A tryptophan on a β-strand, the only one in the chain, was the landmark of this binding site. It belonged to the target, an AbrB/MazE/SpoVT family DNA-binding domain-containing protein from the Bacteroidota/Chlorobiota group, and the site ran from the neighbouring strands onto a helix. The binder was a nanobody of 124 residues, numbered sequentially along the chain shown. All structures and outcomes here were predicted by computer, and none was checked at the bench.

Target sequence: MATRKRKGMWIKNSSTKPVAIEMATRKVSLSPGQKLLISAEEVRDTTLRANLQVRAISIVRPSSDEEEEALQRYLAGDGPEVAAPEEDVPDPEEL

Starting nanobody: EVQLVESGGGVVQPGGSLRLSCAASGFTFSDYDMLWYRQAAGIERELIAAITSDGSTNYVDSVKGRFTISRDNSENTMYLQMNSLRAEDTGLYYCARGIPINNDGVLLQVELSWGQGTLVTVSS

Predicted complex (target, then binder):
């Protein structure tokens, strides 16, 4: 199998039923027609690929570097984590 | 490139209402989850409401029943209708673009980009 670029992808539930996918990294669920972002490492997950093979989910497009970076931060942080800077009410920059 | 611009903040009496808007550009708005955060003085920024790309909503308990998040994909705009405002709602309100990572009814969102915020002051 040819080496792939390290890109994630957007997937979509192509079926008419909810789809749940328990990957090694996390469990995800999709309502019919819903799109979700899958990380570059998750693309190789055997459960995800099984759902692709039976066409329960489909690939929409590759993710951008920004999308991959944000998802990797979430996955490394073990849950929702606010990545925004912790700051007070912004001051004018013209001081 | 990606821009998020909040508006609609202001000074309001307790029990009043405000409607915040978040105008988005530079990306395919309908593909992404959208989020509202707030930050009061001396407190960490907190996620208070989320709306998925397909329109499902979720709220923290402190705003549930009083705030309503909505989106208009044709206008690339998200809204936060805030009713029955309280002094504790005072703060800087930010919209954020989130990636769709799960939809099982939990506020589990990853933000990609932030707006600059709009100030809401609830005072008598």
């Amino acid at each position: 199998m040819a080496t792939r670029k390290r890109k994630g992808m957007w997937i979509k539930n192509s079926s008419t039923k909810p789809v749940a996918i328990e990957m090694a990294t996390r469990k995800v669920s999709l309502s019919p027609g819903q799109k979700l972002l899958i990380s570059a490492e998750e693309v190789r997950d055997t459960t995800l690929r099984a759902n692709l093979q039976v066409r329960a989910i489909s690939i929409v497009r590759p993710s951008s570097d920004e999308e991959e970076e944000a998802l990797q931060r979430y996955l490394a942080g073990d849950g929702p984590e606010v990545a925004a800077p912790e700051e007070d009410v912004p001051d004018p920059e013209e001081l | 490139e990606v821009q998020l611009v909040e508006s609609g903040g202001g000074v309001v009496q307790p029990g009043g209402s405000l409607r915040l808007s978040c105008a988005a550009s530079g990306f395919t708005f309908s593909d992404y989850d959208m989020l509202w955060y707030r930050q009061a003085a001396g407190i960490e920024r907190e996620l208070i409401a989320a709306i998925t790309s397909d329109g499902s909503t979720n709220y923290v308990d402190s705003v549930k029943g009083r705030f309503t998040i909505s989106r208009d994909n044709s206008e690339n705009t998200m809204y936060l209708q805030m009713n029955s405002l309280r002094a504790e709602d005072t703060g800087l309100y930010y919209c954020a673009r989130g990636i769709p990572i799960n939809n099982d009814g939990v506020l589990l969102q990853v933000e990609l980009s932030w707006g600059q915020g709009t100030l809401v002051t609830v005072s008598s």

In the starting model, CDR3 made most of the contacts. On the strands, its P100 lay against target W10 and L36, while its N102 and N103 formed hydrogen bonds around target S29. Binder I99, I101, V110 and L112 covered the helix, where binder R97 made a salt bridge with target E66. From CDR1, D31 paired with target K35, and Y32 met target W10, R61 and E67. Y37 of the nanobody framework rested on target V82. Each candidate was made from, and compared with, the working design, meaning the best sequence up to that point.

The candidate P100V+L108W scored far below the starting design. Besides touching target W10 and L36, binder P100 had shared a main-chain hydrogen bond with target L37, whereas binder L108 had only grazed target Y74 and P80. The variant could not be placed reliably on the target. Proline restricts the backbone, so its loss may have loosened the loop, but the bulky new tryptophan could also have been responsible.

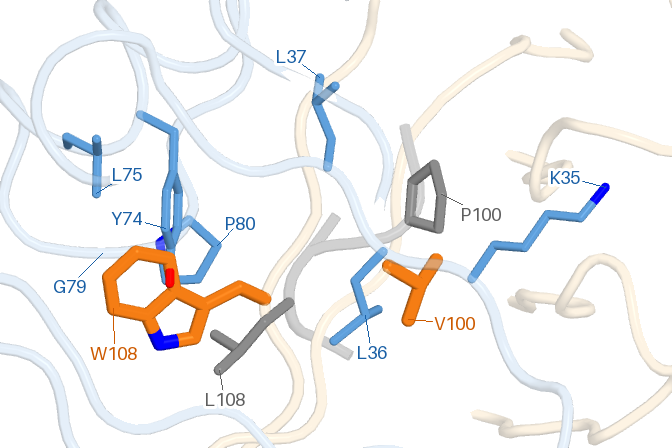
P100V+L108W overlaid on the earlier pose near target L36, L37, Y74 and P80, with old side chains in gray, new ones in orange and target residues in blue. Here and below, any dashes link polar atoms that lie close in one sampled model; only those that persist from model to model count as bonds in the text.

With I101V+V110T, predicted binding was much weaker. Binder I101 had rested against target L71 and Y74 while its backbone bonded to target R26, and binder V110 had covered target A70 and Y74. No dependable model of the new complex emerged. One substitution removed a carbon and the other exchanged a methyl for a hydroxyl, so either could have weakened the nonpolar contact with this face of the helix.

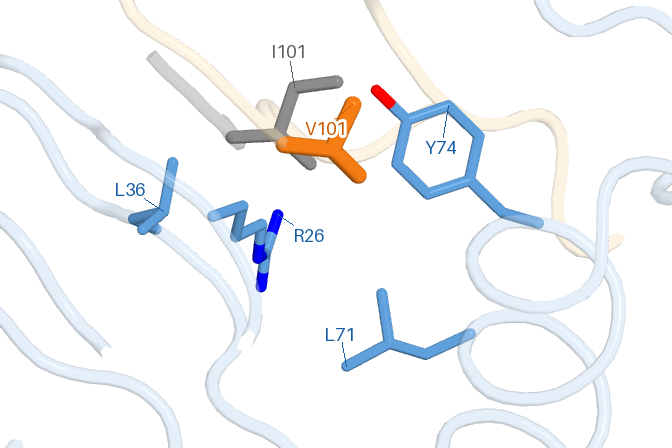
I101V among target R26, L36, L71 and Y74.

E111I scored about level with the starting design and was not kept. The glutamate had only brushed target E81, and the isoleucine found no lasting partner. The nanobody shifted, losing the contact of its Y32 with target W10 and those of its I99 and P100 with target L37. The contacts did not explain why these losses cost so little.

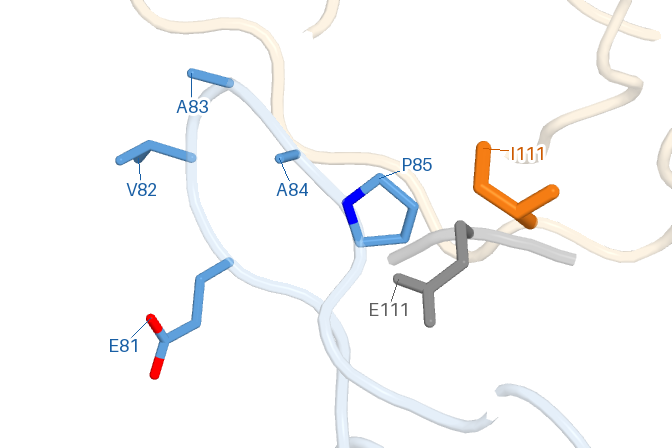
E111I beside the target stretch from E81 to P85.

L112D made predicted binding far weaker. The leucine had lain against target E66 and E67, and with aspartate there the binding geometry became uncertain. Glutamate has a hydrocarbon stem that a leucine can lean on. Aspartate probably gave up that contact while bringing a negative charge close to two acidic side chains.

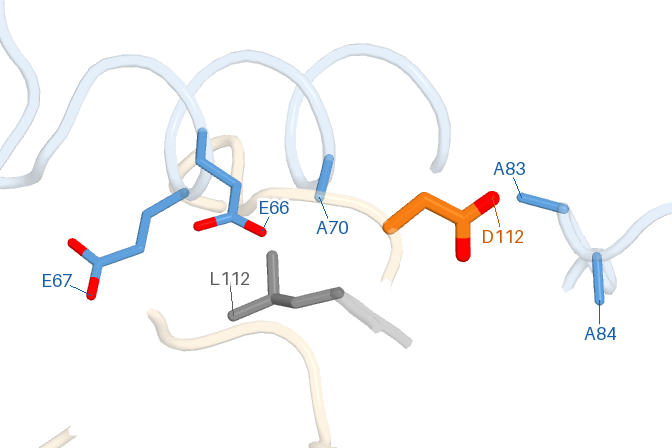
L112D superimposed on the earlier pose, near target E66, E67 and A70.

The candidate carrying N102E scored below the starting design. Binder N102 had made hydrogen bonds to the backbone of target K27 and S29 and to the side chain of that serine, and no trustworthy pose was found for its replacement. An asparagine amide both donates and accepts hydrogen bonds. The longer, charged glutamate side chain can only accept them, which plausibly suited this strand less well.

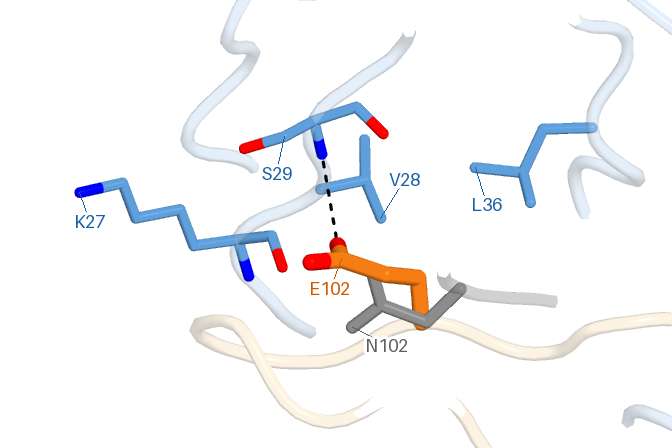
N102E next to target K27, V28, S29 and L36.

For Y32R+V110W, predicted binding was much weaker. Binder Y32 had packed against target W10 and E67 and hydrogen-bonded to target R61 and E67, while binder V110 had fitted against target A70 and Y74. The new contacts could not be modelled with confidence. Arginine may have been unwelcome near target R61, or tryptophan too large for the valine's place on the helix, and the pair could not separate these explanations.

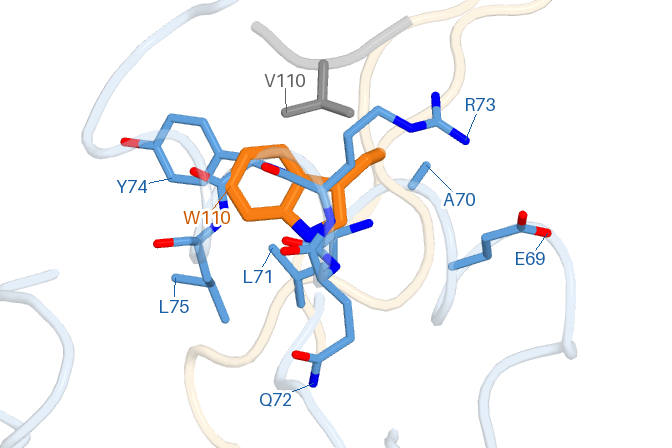
V110W set onto the earlier pose, by the target helix around A70, R73 and Y74.

D31W+Q109Y scored above the starting design, and this candidate became the working design. Binder D31 had offered only a salt bridge to target K35. The tryptophan spread across target W10, K35, V60 and R61, and its backbone made a hydrogen bond to that lysine. A broad indole ring suits such a patch, because lysine and arginine have long nonpolar stems beneath their charges. At binder position 109, glutamine had skimmed target P80 and tyrosine made no stable contact, which pointed to position 31 as the likelier source of the gain. As the pose adjusted, binder S53 gained a hydrogen bond to target K35, while binder Y32, P100 and N103 lost contacts with target W10, L37 and Q34, respectively.

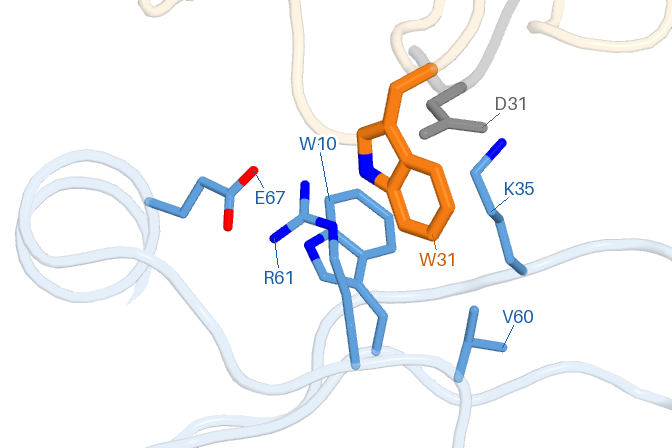
D31W with target W10, K35, V60, R61 and E67.

I99R+Y109I scored far below the new working design. Binder I99 had sat against target L37 and E67, binder Y109 had lacked a steady partner, and the variant gave no reliable pose. Although target E67 might have seemed a good partner for arginine, the surroundings were largely nonpolar. The cost of burying a charge there was a reasonable explanation, though an effect of Y109I could not be excluded.

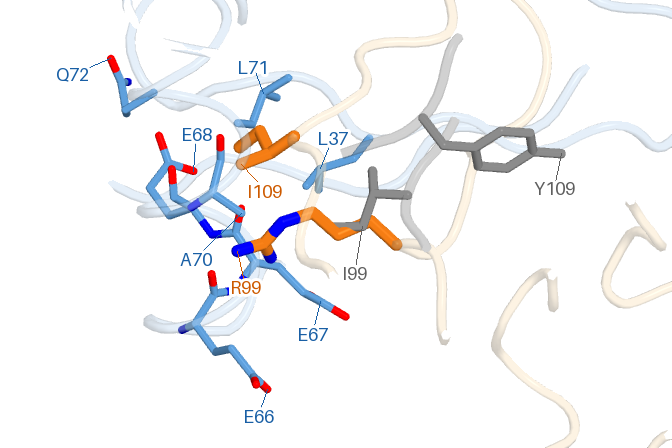
I99R+Y109I overlaid on the earlier pose, with target L37, E67, A70 and L71.

D104I gave stronger predicted binding and was carried forward. The aspartate had been linked to target K27 by a hydrogen bond between backbones, whereas the isoleucine lay along target K27, V28 and S29. A branched nonpolar side chain probably covered this strand better than a carboxylate, which prefers water. Its neighbours also resettled: binder N102 now used its own backbone to bond to that of target S29, and binder N103 gained a bond to the same serine's backbone and regained its packing against target Q34.

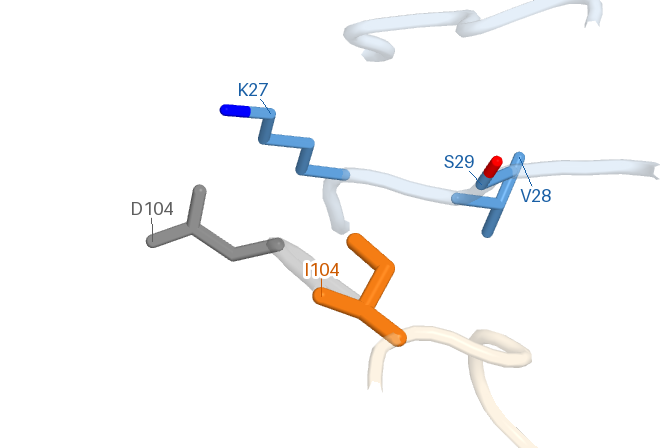
D104I along target K27, V28 and S29, with the previous binder superimposed on the new pose.

The substitution I99F scored above the working design and joined it. Isoleucine had by then been touching target W10, L37 and E67. Phenylalanine kept the first two and reached target L71 in place of the glutamate. The larger ring thus appeared to bridge nonpolar residues of the strands and the helix, which seemed to outweigh a shift that took binder P100 off target L36.

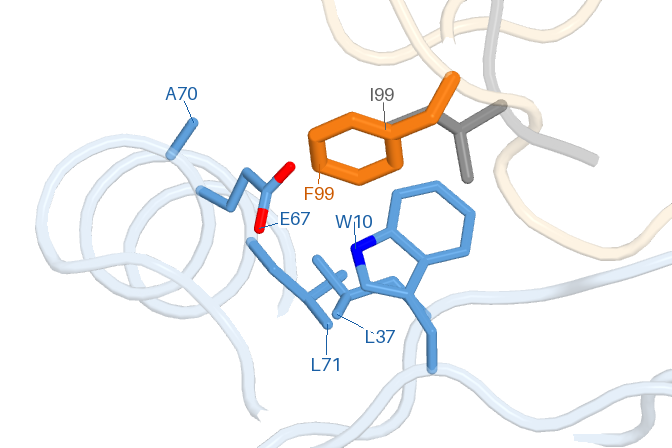
I99F amid target W10, L37, E67, A70 and L71.

Predicted binding was weaker with I104D+L108V. Where binder I104 had covered target K27, V28 and S29, the restored aspartate scarcely reached the serine, and binder N102 rearranged its hydrogen bonds to that strand. Binder V108 picked up a contact with target Y74 that the leucine had lacked, and binder F99 added one with target E67. These gains apparently did not make up for the lost strand packing.

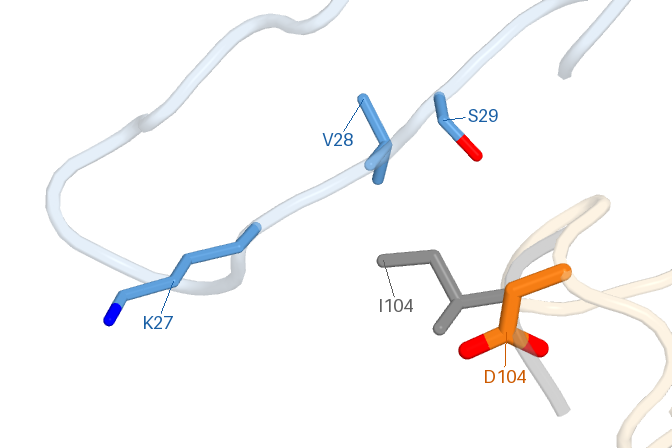
I104D opposite target K27, V28 and S29.

Y32G scored far below the working design. The tyrosine had both leaned on target E67 and hydrogen-bonded to it, and glycine, having no side chain, kept neither interaction. The nanobody moved, and its W31 lost hold of target W10 and K35, although its F99 and P100 gained contacts. This suggested that the tyrosine also helped to position the neighbouring tryptophan, or that glycine left CDR1 too flexible.

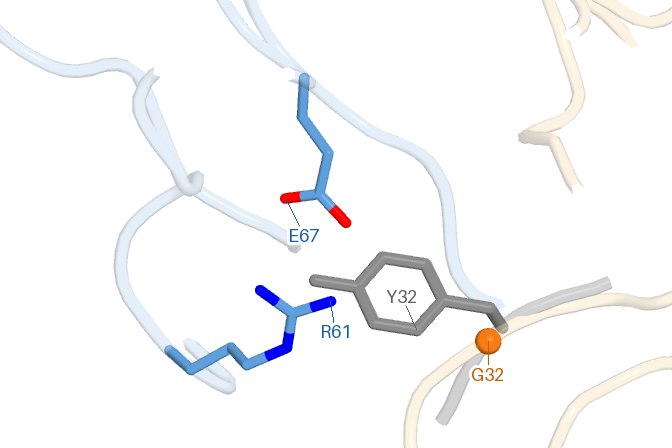
Y32G near target R61 and E67.

With W31D+I104D, predicted binding was much weaker. Binder D31 made no steady contact with the patch of target W10, K35, V60 and R61 that tryptophan had covered, so the original salt bridge did not return. Binder D104 only grazed target S29 and S31 instead of lying along the strand, and binder S53 lost its bond to target K35. Both substitutions traded a packing surface for a small charged group, and both probably contributed.

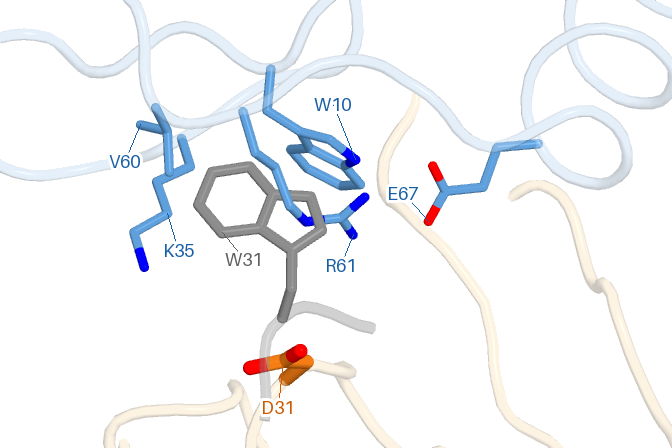
W31D facing target W10, K35, V60 and R61.

I104D on its own scored below the working design. Packing against target K27, V28 and S29 again shrank to a faint touch on the serine. Binder N102 made new side-chain hydrogen bonds but lost its main-chain pairing with target S29, and binder N103 lost its bond to that residue's backbone. This isolated the value of the isoleucine and showed that its removal could account for the result of I104D+L108V.

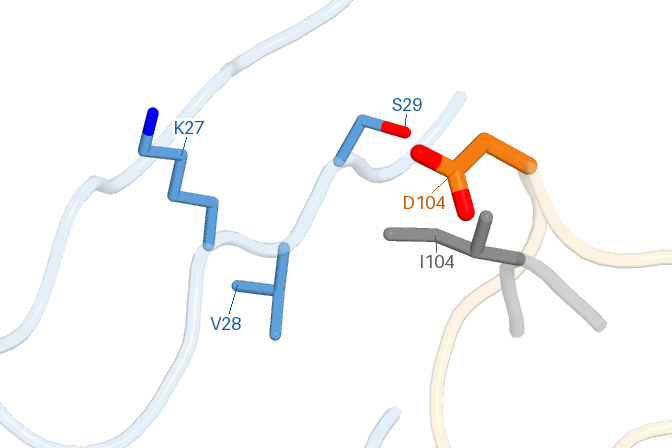
I104D against the target strand at K27, V28 and S29.

Y109P left predicted binding far weaker. The tyrosine had made no lasting contact, while the proline settled against target P80. However, the pose shifted, and despite some other new contacts, binder W31 and S53 lost their hydrogen bonds to target K35 and binder Y32 stopped packing against target E67. Proline lacks a backbone NH and permits few backbone angles, so it may have reshaped CDR3 and thereby displaced the other loops.

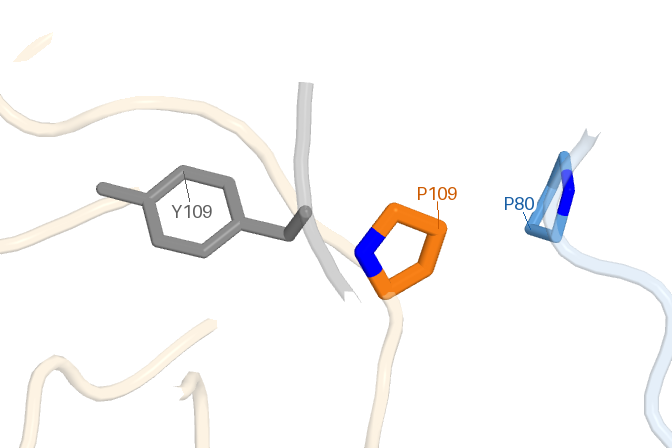
Y109P beside target P80, with the previous binder superimposed on the new pose.

W31D alone scored far below the working design. The tryptophan's contacts with target W10, K35, V60 and R61 gave way to a marginal touch on the arginine. Binder F99 gained contacts on the helix, but binder N102 lost its main-chain bond with target S29 and binder I104 slipped off target V28. Because binder Y109 was still present, this candidate showed that the tryptophan mattered in its own right, perhaps by anchoring the whole pose.

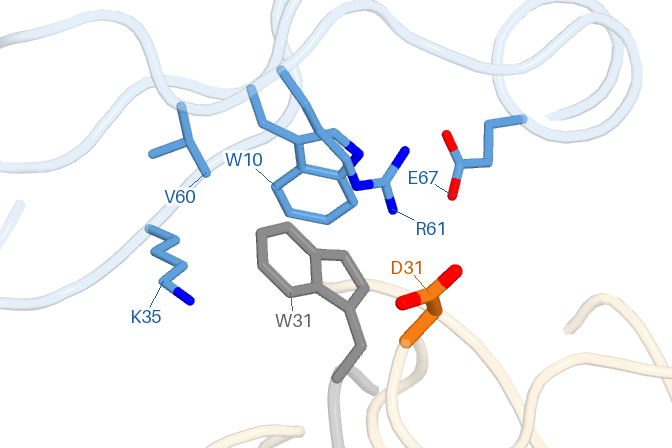
W31D with target W10, K35, V60, R61 and E67.

The best design overall was therefore D31W+I99F+D104I+Q109Y. It scored far above the starting nanobody, and its interface was predicted with confidence.

Final sequence: EVQLVESGGGVVQPGGSLRLSCAASGFTFSWYDMLWYRQAAGIERELIAAITSDGSTNYVDSVKGRFTISRDNSENTMYLQMNSLRAEDTGLYYCARGFPINNIGVLLYVELSWGQGTLVTVSS

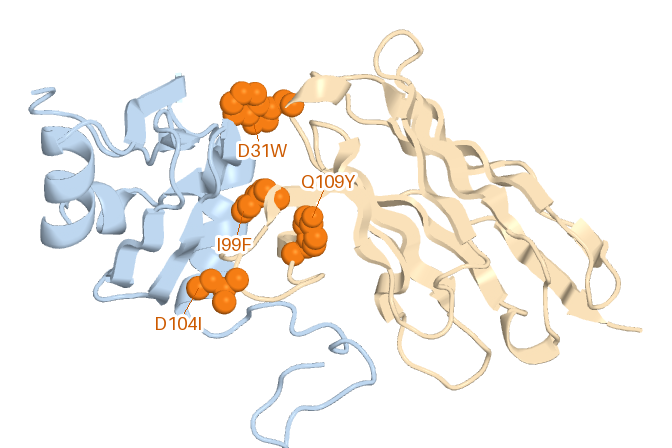
The whole final complex, with the target in pale blue, the binder in pale orange and the side chains that differ from the start as orange spheres.

Against this target, the predictions favored large aromatic side chains around its W10: a tryptophan at binder position 31 that also covered target K35, V60 and R61, and a phenylalanine at binder position 99 that reached target L37 and L71. They preferred a tyrosine at binder position 32 against target E67 and a leucine at binder position 112 over target E66 and E67. Along the target strand from K27 to S29, they favored a hydrogen-bonding asparagine at binder position 102 and a nonpolar isoleucine at 104. Binder P100, I101 and V110 also seemed worth keeping, though they were changed only in paired substitutions. The predictions disfavored acidic side chains at binder positions 31, 102, 104 and 112, glycine at 32, proline at 109 and, less certainly, arginine at 32 or 99.